The target is Enhanced entry protein from Legionellales.

Target sequence: MKITVTTIGALISLMLGQPLIAAQVKSAGVLNPHSFIQLAAAKPAAQSGRLFVFDPKRHRWYAYQNGRLIKQGRASGGAYRCPKNKSRSCRTPSGTFRIIRKGPPNCKSTRYPKPHGGARMDYCMCYHAFYCIHGSDHVPNYHASHGCIRVTPADARWLSHNFIQYGTKVVVKSY

Starting minibinder sequence: DLLDFGLKIVSLNPNILSVVIMPDDGDYMIMIFMESGEQITIDYDKDKKEYTVTFLDKDREEVFKSEKDVLKFLKKVLN

Here is the predicted structure of the unmutated complex.
């Protein structure tokens, strides 16, 4: 078994699905919270498949294709206590889902803000009747929504144009 | 170290497609992709000193106190 190690430090305009060269393992120091180490079998990747992961504990999302991390970024999910009802939790439900609908760049909520709706949900990518990934100008390092996964506007655009399709697997990890 | 742990994981079973290690200030997450399409995660919580192994497609979770126990368990369940 040949093992390949890749550290992607920064600023590569990624070609989607580019395979790692089957080569010697290169050790990489990993003390940067946004860096990663990828170890792969040397044989060609036969799997296709896109996986979006939201990790509420780390406030990050991750995009994997064919078992490779291709992009990641900041995310803010449902608040521990709902913004307008502190007796209730708005935590984004954990589990495994699939994208069922994609909205336009100017997608808007029909529910929030109450009572009228109209909140911006740019590039909404929905995996449940009540829950979507969408762009927001406000992606703090704490959970602030009513349950949707907020990402930056640039990341929402990239996800919508380059990664998220109907049926894309979405995993929401536990808080 | 964390790279050494990852190398031990990838060597456990020839059907492991890839292992992605994501450190986070002493915590970490490891994603294991099987050639079958199955995904397994390992989350290390530095405060609890606990390793949580999650089988995403089976909604199954197991908690361990050491890397050795994680490796032993994975070796058993992956055959």
């Amino acid at each position: 078994m040949k093992i390949t190690v890749t550290t992607i430090g920064a600023l590569i305009s990624l070609m989607l699905g580019q395979p790692l060269i089957a080569a010697q393992v290169k050790s990489a120091g990993v003390l940067n919270p946004h860096s990663f180490i990828q170890l792969a079998a040397a044989k060609p990747a036969a799997q296709s498949g896109r996986l979006f992961v939201f990790d509420p504990k780390r406030h990050r999302w991750y995009a994997y294709q064919n078992g490779r991390l291709i992009k990641q970024g900041r995310a803010s999910g449902g608040a521990y206590r709902c913004p307008k009802n502190k007796s209730r939790s708005c935590r984004t439900p954990s589990g495994t889902f699939r994208i069922i609908r994609k909205g336009p760049p100017n997608c808007k909520s029909t529910r929030y803000p109450k009572p009228h709706g109209g909140a911006r949900m740019d590039y909404c990518m929905c995996y449940h009747a009540f829950y979507c990934i969408h762009g927001s100008d406000h992606v703090p390092n704490y959970h602030a929504s009513h349950g949707c996964i907020r990402v930056t506007p640039a990341d929402a655009r990239w996800l919508s144009h380059n990664f998220i399709q109907y049926g894309t697997k979405v995993v929401v990890k536990s808080y | 170290d964390l790279l050494d742990f990852g190398l031990k994981i990838v060597s456990l079973n020839p059907n492991i497609l890839s292992v992605v290690i994501m450190p986070d200030d002493g915590d970490y997450m490891i994603m294991i992709f099987m050639e079958s399409g199955e995904q397994i995660t390992i989350d290390y919580d530095k405060d609890k000193k606990e390793y949580t192994v999650t089988f995403l497609d089976k909604d199954r979770e197991e908690v361990f106190k050491s890397e050795k126990d994680v490796l032993k368990f994975l070796k058993k369940v992956l055959n």

All structures and binding outcomes here are computed predictions, not measurements.

Q: With the starting design as the reference, what does M22N do in the binder's first strand?

A: It is predicted to be damaging. Binder Met22 lies against target Tyr62 and Tyr64, whereas the mutant cannot be placed reliably on the target. The short, polar asparagine probably offers too little surface to those rings. The reference stays.

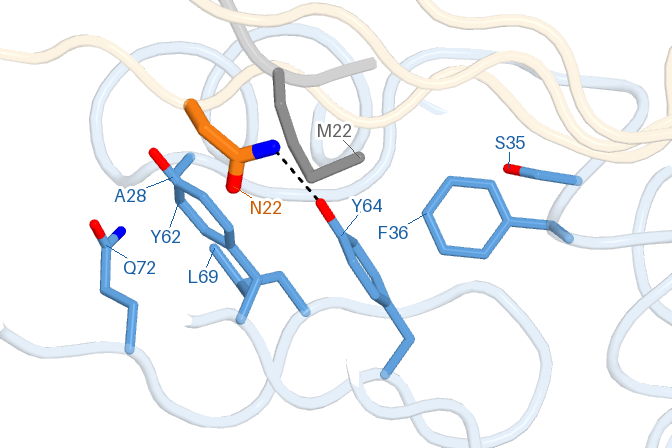
M22N, with the old side chain in gray, the new one in orange and target residues, including Tyr62, Tyr64 and Leu69, in blue. Dashes in these pictures mark polar contacts in a single prediction; the text goes by what most predictions agree on, which may be fewer bonds.

Q: How does the charge reversal D43R fare in the third strand?

A: Predicted binding is weaker. Binder Asp43 forms salt bridges with target Arg58 and Lys173, although it also sits near the like charge of target Asp55. The mutant's pose is uncertain, but facing two positive groups plausibly costs arginine more than one acidic neighbor can repay. Asp43 is kept.

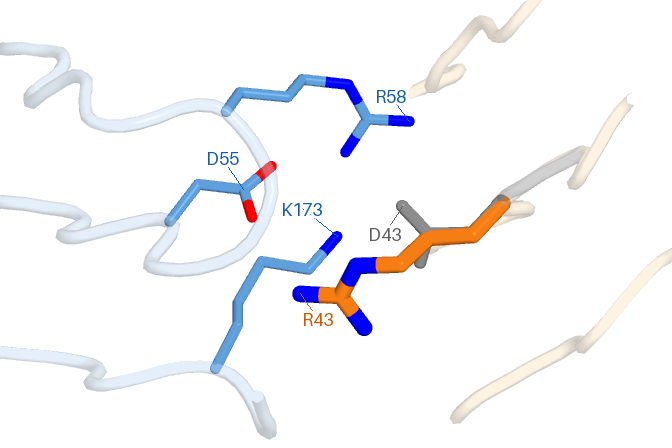
D43R overlaid on the reference pose, with target Asp55, Arg58 and Lys173.

Q: What happens when two loop residues change together in E35R/D57S?

A: The pair is expected to hurt. In the reference, binder Glu35 pairs with target Lys43, and binder Asp57 with target Lys169. No dependable complex emerges for the mutant. Losing these salt bridges is a likely cause, though neither change is tested alone, and neither is kept.

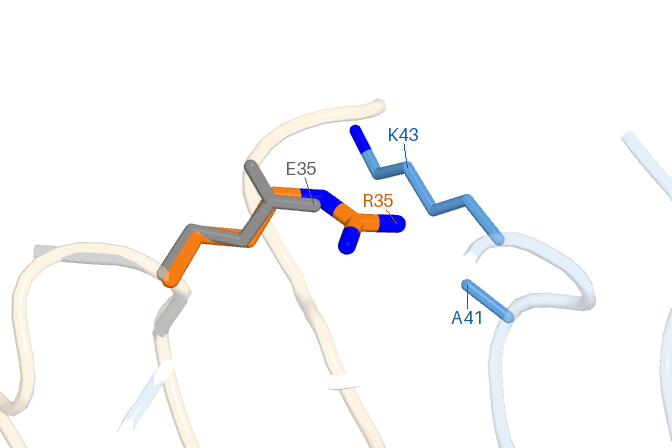
E35R overlaid on the reference pose, with target Ala41 and Lys43.

Q: What about L56F, which puts an aromatic ring in a binder loop?

A: It comes out behind in the prediction. Binder Leu56 rests against target Val171. A larger, more rigid phenylalanine may fit that spot poorly, but the mutant's placement is too uncertain to tell. Leucine remains.

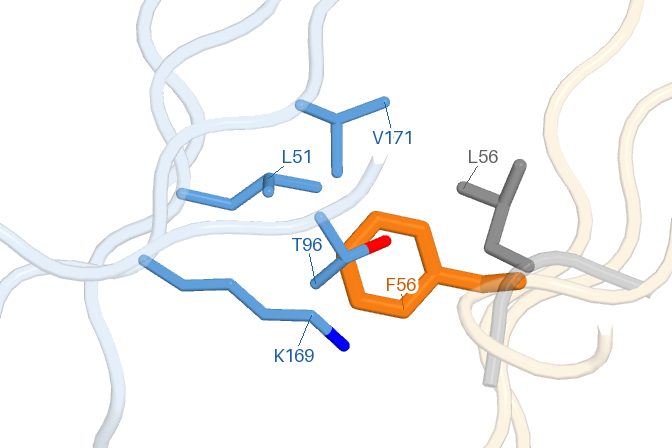
L56F overlaid on the reference pose, with target Leu51, Thr96, Lys169 and Val171.

Q: How does L3A/P23R, in the first helix and first strand, compare?

A: This mutant is predicted to be damaging and is set aside. Binder Leu3 only grazes target Ile37 and Leu39, and binder Pro23 makes similarly light contact with target Pro33, Ser35 and Phe36. With no trustworthy pose for the mutant, these contacts do not explain the loss.

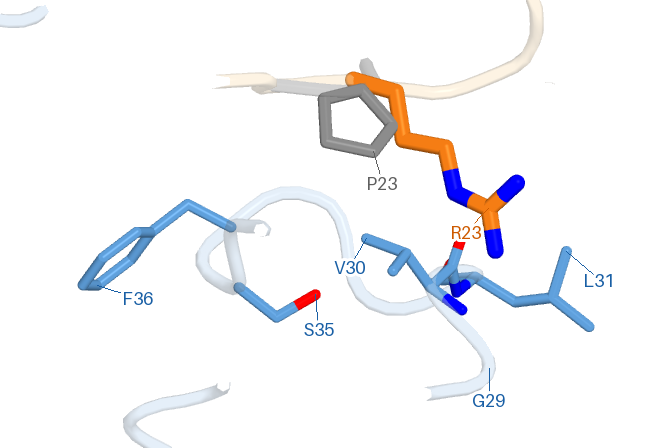
P23R overlaid on the reference pose, with target residues including Leu31, Ser35 and Phe36.

Q: What does M22H do in the first strand?

A: Predicted binding is much stronger. Like methionine, binder His22 lies against target Tyr62 and Tyr64, but it also hydrogen-bonds to Tyr64 and reaches target Leu69, which binder Val20 stops touching. The likely advantage is a polar group built into a flat ring, giving a packing surface that asparagine lacks. This mutant becomes the reference.

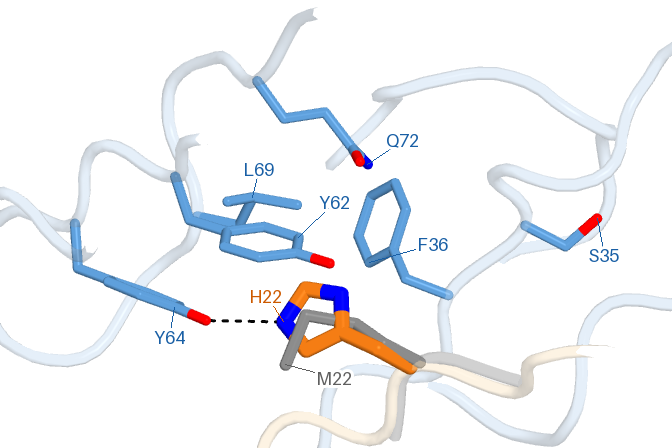
M22H among target residues including Tyr62, Tyr64 and Leu69.

Q: How does D24Y fare, two positions along the same strand?

A: It is expected to hurt. Binder Asp24 touches target Arg58 and forms a salt bridge with it. Tyrosine lies against target Arg58 and Arg60 and hydrogen-bonds to target Tyr62, but the salt bridge goes, as does the packing of binder His22 against target Tyr64. The new contacts apparently fail to cover those losses, and Asp24 stays.

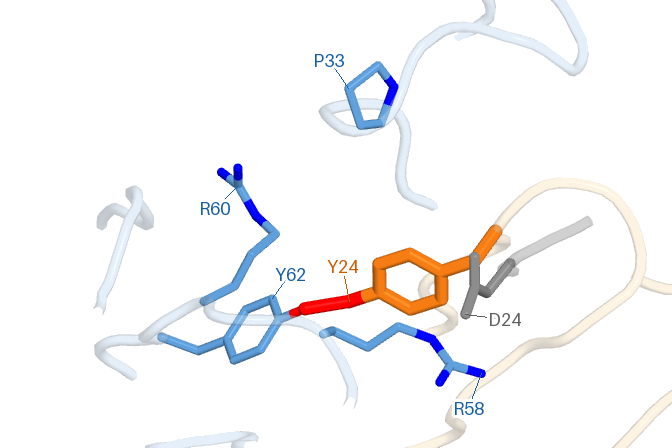
D24Y with target Pro33, Arg58, Arg60 and Tyr62.

Q: What follows from H22E/D43E, which places glutamates in the first and third strands?

A: The mutant falls far behind in the prediction and is dropped. It has no reliable bound pose. Glutamate removes the binder ring that met target Tyr62, Tyr64 and Leu69, while the longer acid at binder position 43 may misalign the salt bridges to target Arg58 and Lys173. Either change, or both, could be responsible.

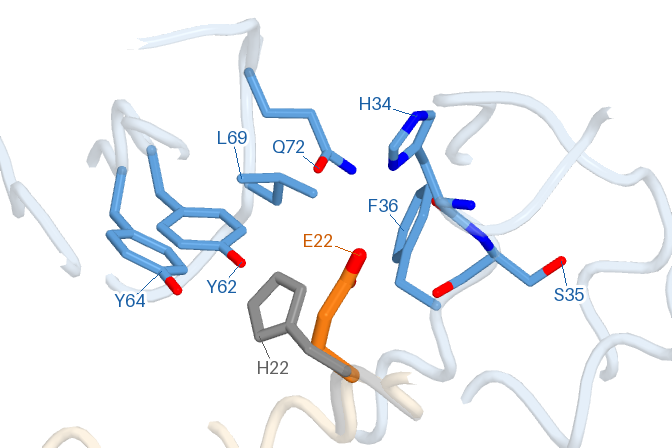
H22E overlaid on the reference pose, with target residues including Tyr62, Tyr64 and Leu69.

Q: What is the effect of shortening a third-strand side chain with Q39A?

A: It is predicted to be highly advantageous. Binder Gln39 lies against target Leu51 and hydrogen-bonds to target Lys169, whereas alanine just brushes Leu51. Elsewhere, binder Leu3 settles against target Leu39. The contacts do not readily explain so large a gain, though a smaller residue may let the surfaces sit together more easily. Q39A joins M22H in the reference.

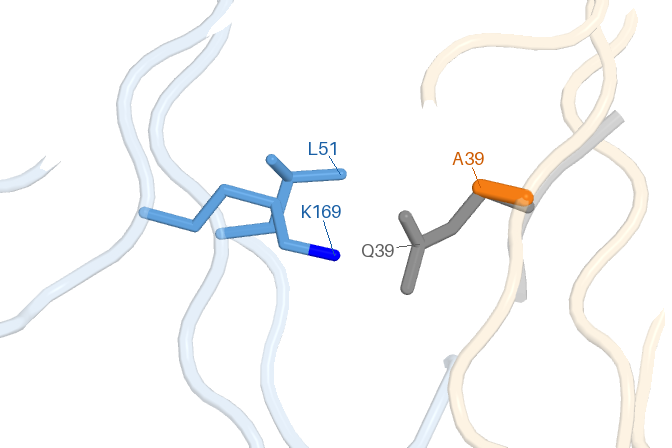
Q39A with target Leu51 and Lys169.

Q: How does L17P/F33Y, in the first and second strands, compare?

A: Predicted binding is much weaker. At binder position 17, proline keeps the backbone hydrogen bond to target Ala41 and the contact with Ala45, but loses target Asn66. At position 33, tyrosine still meets target Leu51 and Gly67 but loses Tyr64. Binder Asp24 also stops packing against target Arg58, though some packing is gained elsewhere. Proline may strain the strand, or the added hydroxyl may suit a largely nonpolar patch poorly. Neither change is kept.

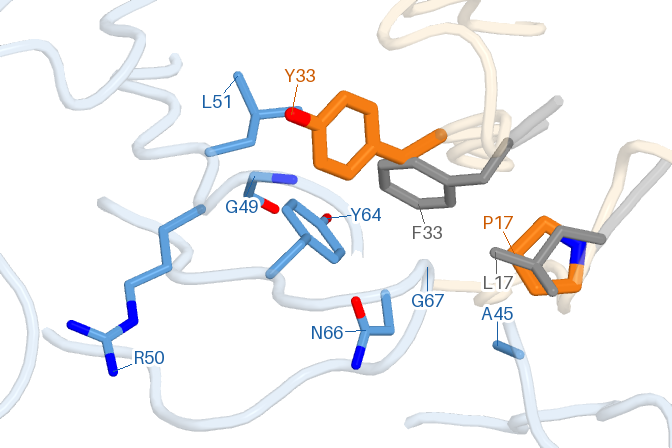
L17P/F33Y with target residues including Ala45, Leu51, Tyr64, Asn66 and Gly67.

Q: And F33I/T41S, in the second and third strands?

A: This pair is expected to help. Binder Ile33 covers target Leu51, Tyr64 and Gly67 as phenylalanine does, while binder Ser41 hydrogen-bonds to target Lys173, which threonine hardly reaches. Packing shifts elsewhere too: for example, binder Val10 gains target Leu39, and binder Val20 loses target Gln38. The new hydrogen bond and isoleucine's preference for strands may both contribute, but their effects cannot be separated. Both changes enter the reference.

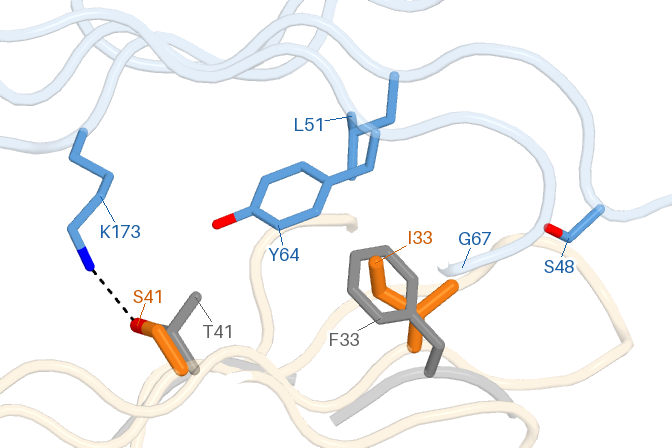
F33I/T41S with target Ser48, Leu51, Tyr64, Gly67 and Lys173.

Q: What does M31D do in the second strand?

A: It is predicted to be very damaging. Binder Met31 sits against target Val53 and Tyr64. Aspartate keeps touching Tyr64, hydrogen-bonds to it and forms a salt bridge with target Lys173, but leaves Val53. Meanwhile, binder Met29 and Asp43 lose their interactions with Lys173, and binder His22 loses target Leu69. The new charge seems to divert the lysine from its partners while giving up nonpolar packing. Met31 stays.

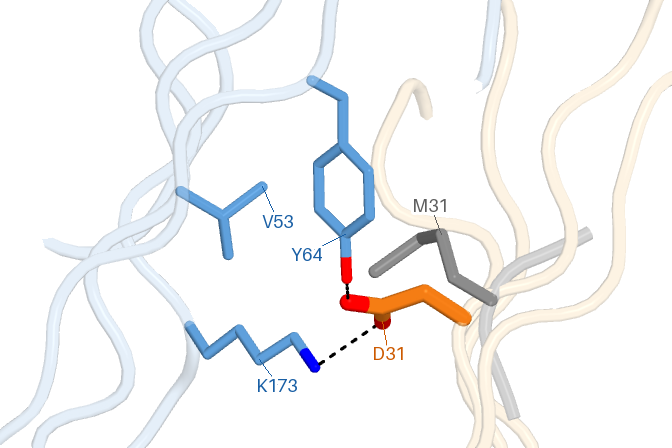
M31D with target Val53, Tyr64 and Lys173.

Q: How does the loop change L56P fare?

A: It is predicted to be tolerated, with no clear gain. Like binder Leu56, proline touches target Val171 and makes a backbone hydrogen bond to target Thr96, while gains and losses elsewhere appear to balance. Set beside L56F, this suggests that the spot suits aliphatic side chains better than a bulky aromatic one. The reference keeps leucine.

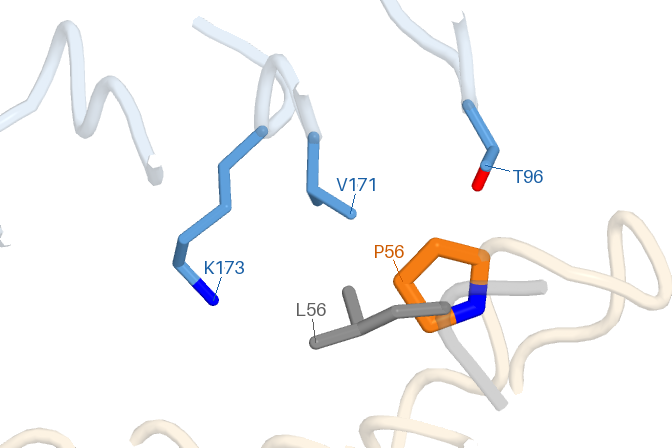
L56P with target Thr96, Val171 and Lys173.

Q: What about I16W, in the loop just before the first strand?

A: Predicted binding is about the same. Both isoleucine and tryptophan only skim target Ala41, so this position probably contributes little to the interface. Binder Ser18 gains a hydrogen bond to target Gln38, and binder Met31 loses contact with target Val53. The reference is unchanged.

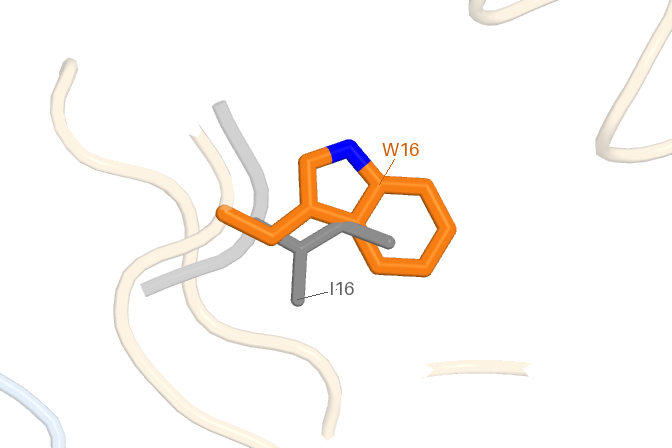
I16W, with no target residue close enough to be drawn.

Q: What does I21L do in the first strand?

A: It comes out roughly level in the prediction. Either binder residue lies against target Ile37 and shares a backbone hydrogen bond with it, and leucine also reaches target Leu39. The backbone pairing may matter more here than how the side chain branches. Ile21 is retained.

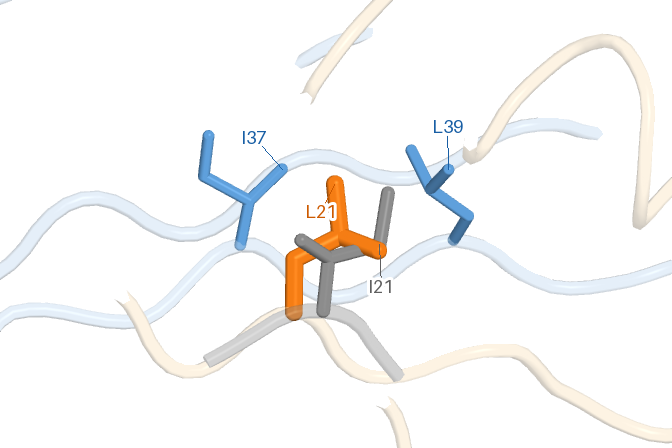
I21L with target Ile37 and Leu39.

The best design overall carries M22H/F33I/Q39A/T41S. Its interface is modelled with confidence, and its predicted binding is much stronger than that of the starting design.

Its sequence: DLLDFGLKIVSLNPNILSVVIHPDDGDYMIMIIMESGEAISIDYDKDKKEYTVTFLDKDREEVFKSEKDVLKFLKKVLN

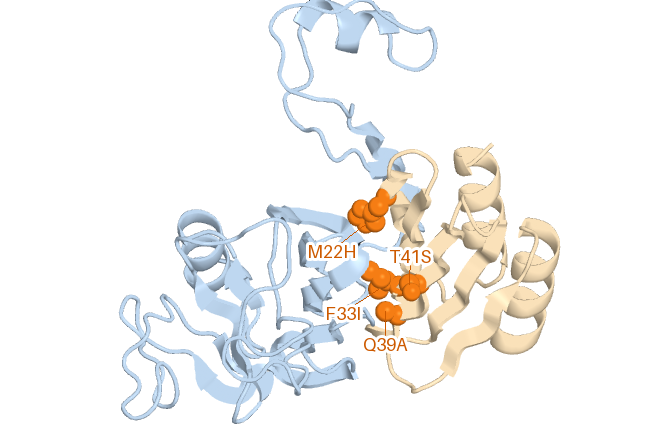
The whole final complex, with the target in pale blue, the binder in pale orange and the side chains that differ from the start as orange spheres.

Against this target, the predictions favor a binder strand whose backbone, at positions 17, 19 and 21, pairs with target Ala41, Leu39 and Ile37, while nonpolar helix residues at 3, 7 and 10 cover target Leu39. Across the patch formed by target Leu51, Val53, Tyr62, Tyr64 and Leu69, they favor a histidine at binder position 22 that both packs and hydrogen-bonds, nonpolar side chains at 29, 31 and 33, and a small residue at 39. Serine at 41, favored together with isoleucine at 33, reaches target Lys173, and either leucine or proline at 56 suits target Val171. Binder acids at 24, 43 and 57 complement the positive charges of target Arg58, Lys173 and Lys169.

The predictions argue against removing or reversing those charges, and against asparagine at binder position 22, aspartate at 31 or phenylalanine at 56. Glutamate at 22, proline at 17 and tyrosine at 33 also deserve caution, although, like the loss of Asp57, each appears only alongside another change. An added hydrogen bond or salt bridge is not expected to help in itself, so weigh it against the contacts it displaces.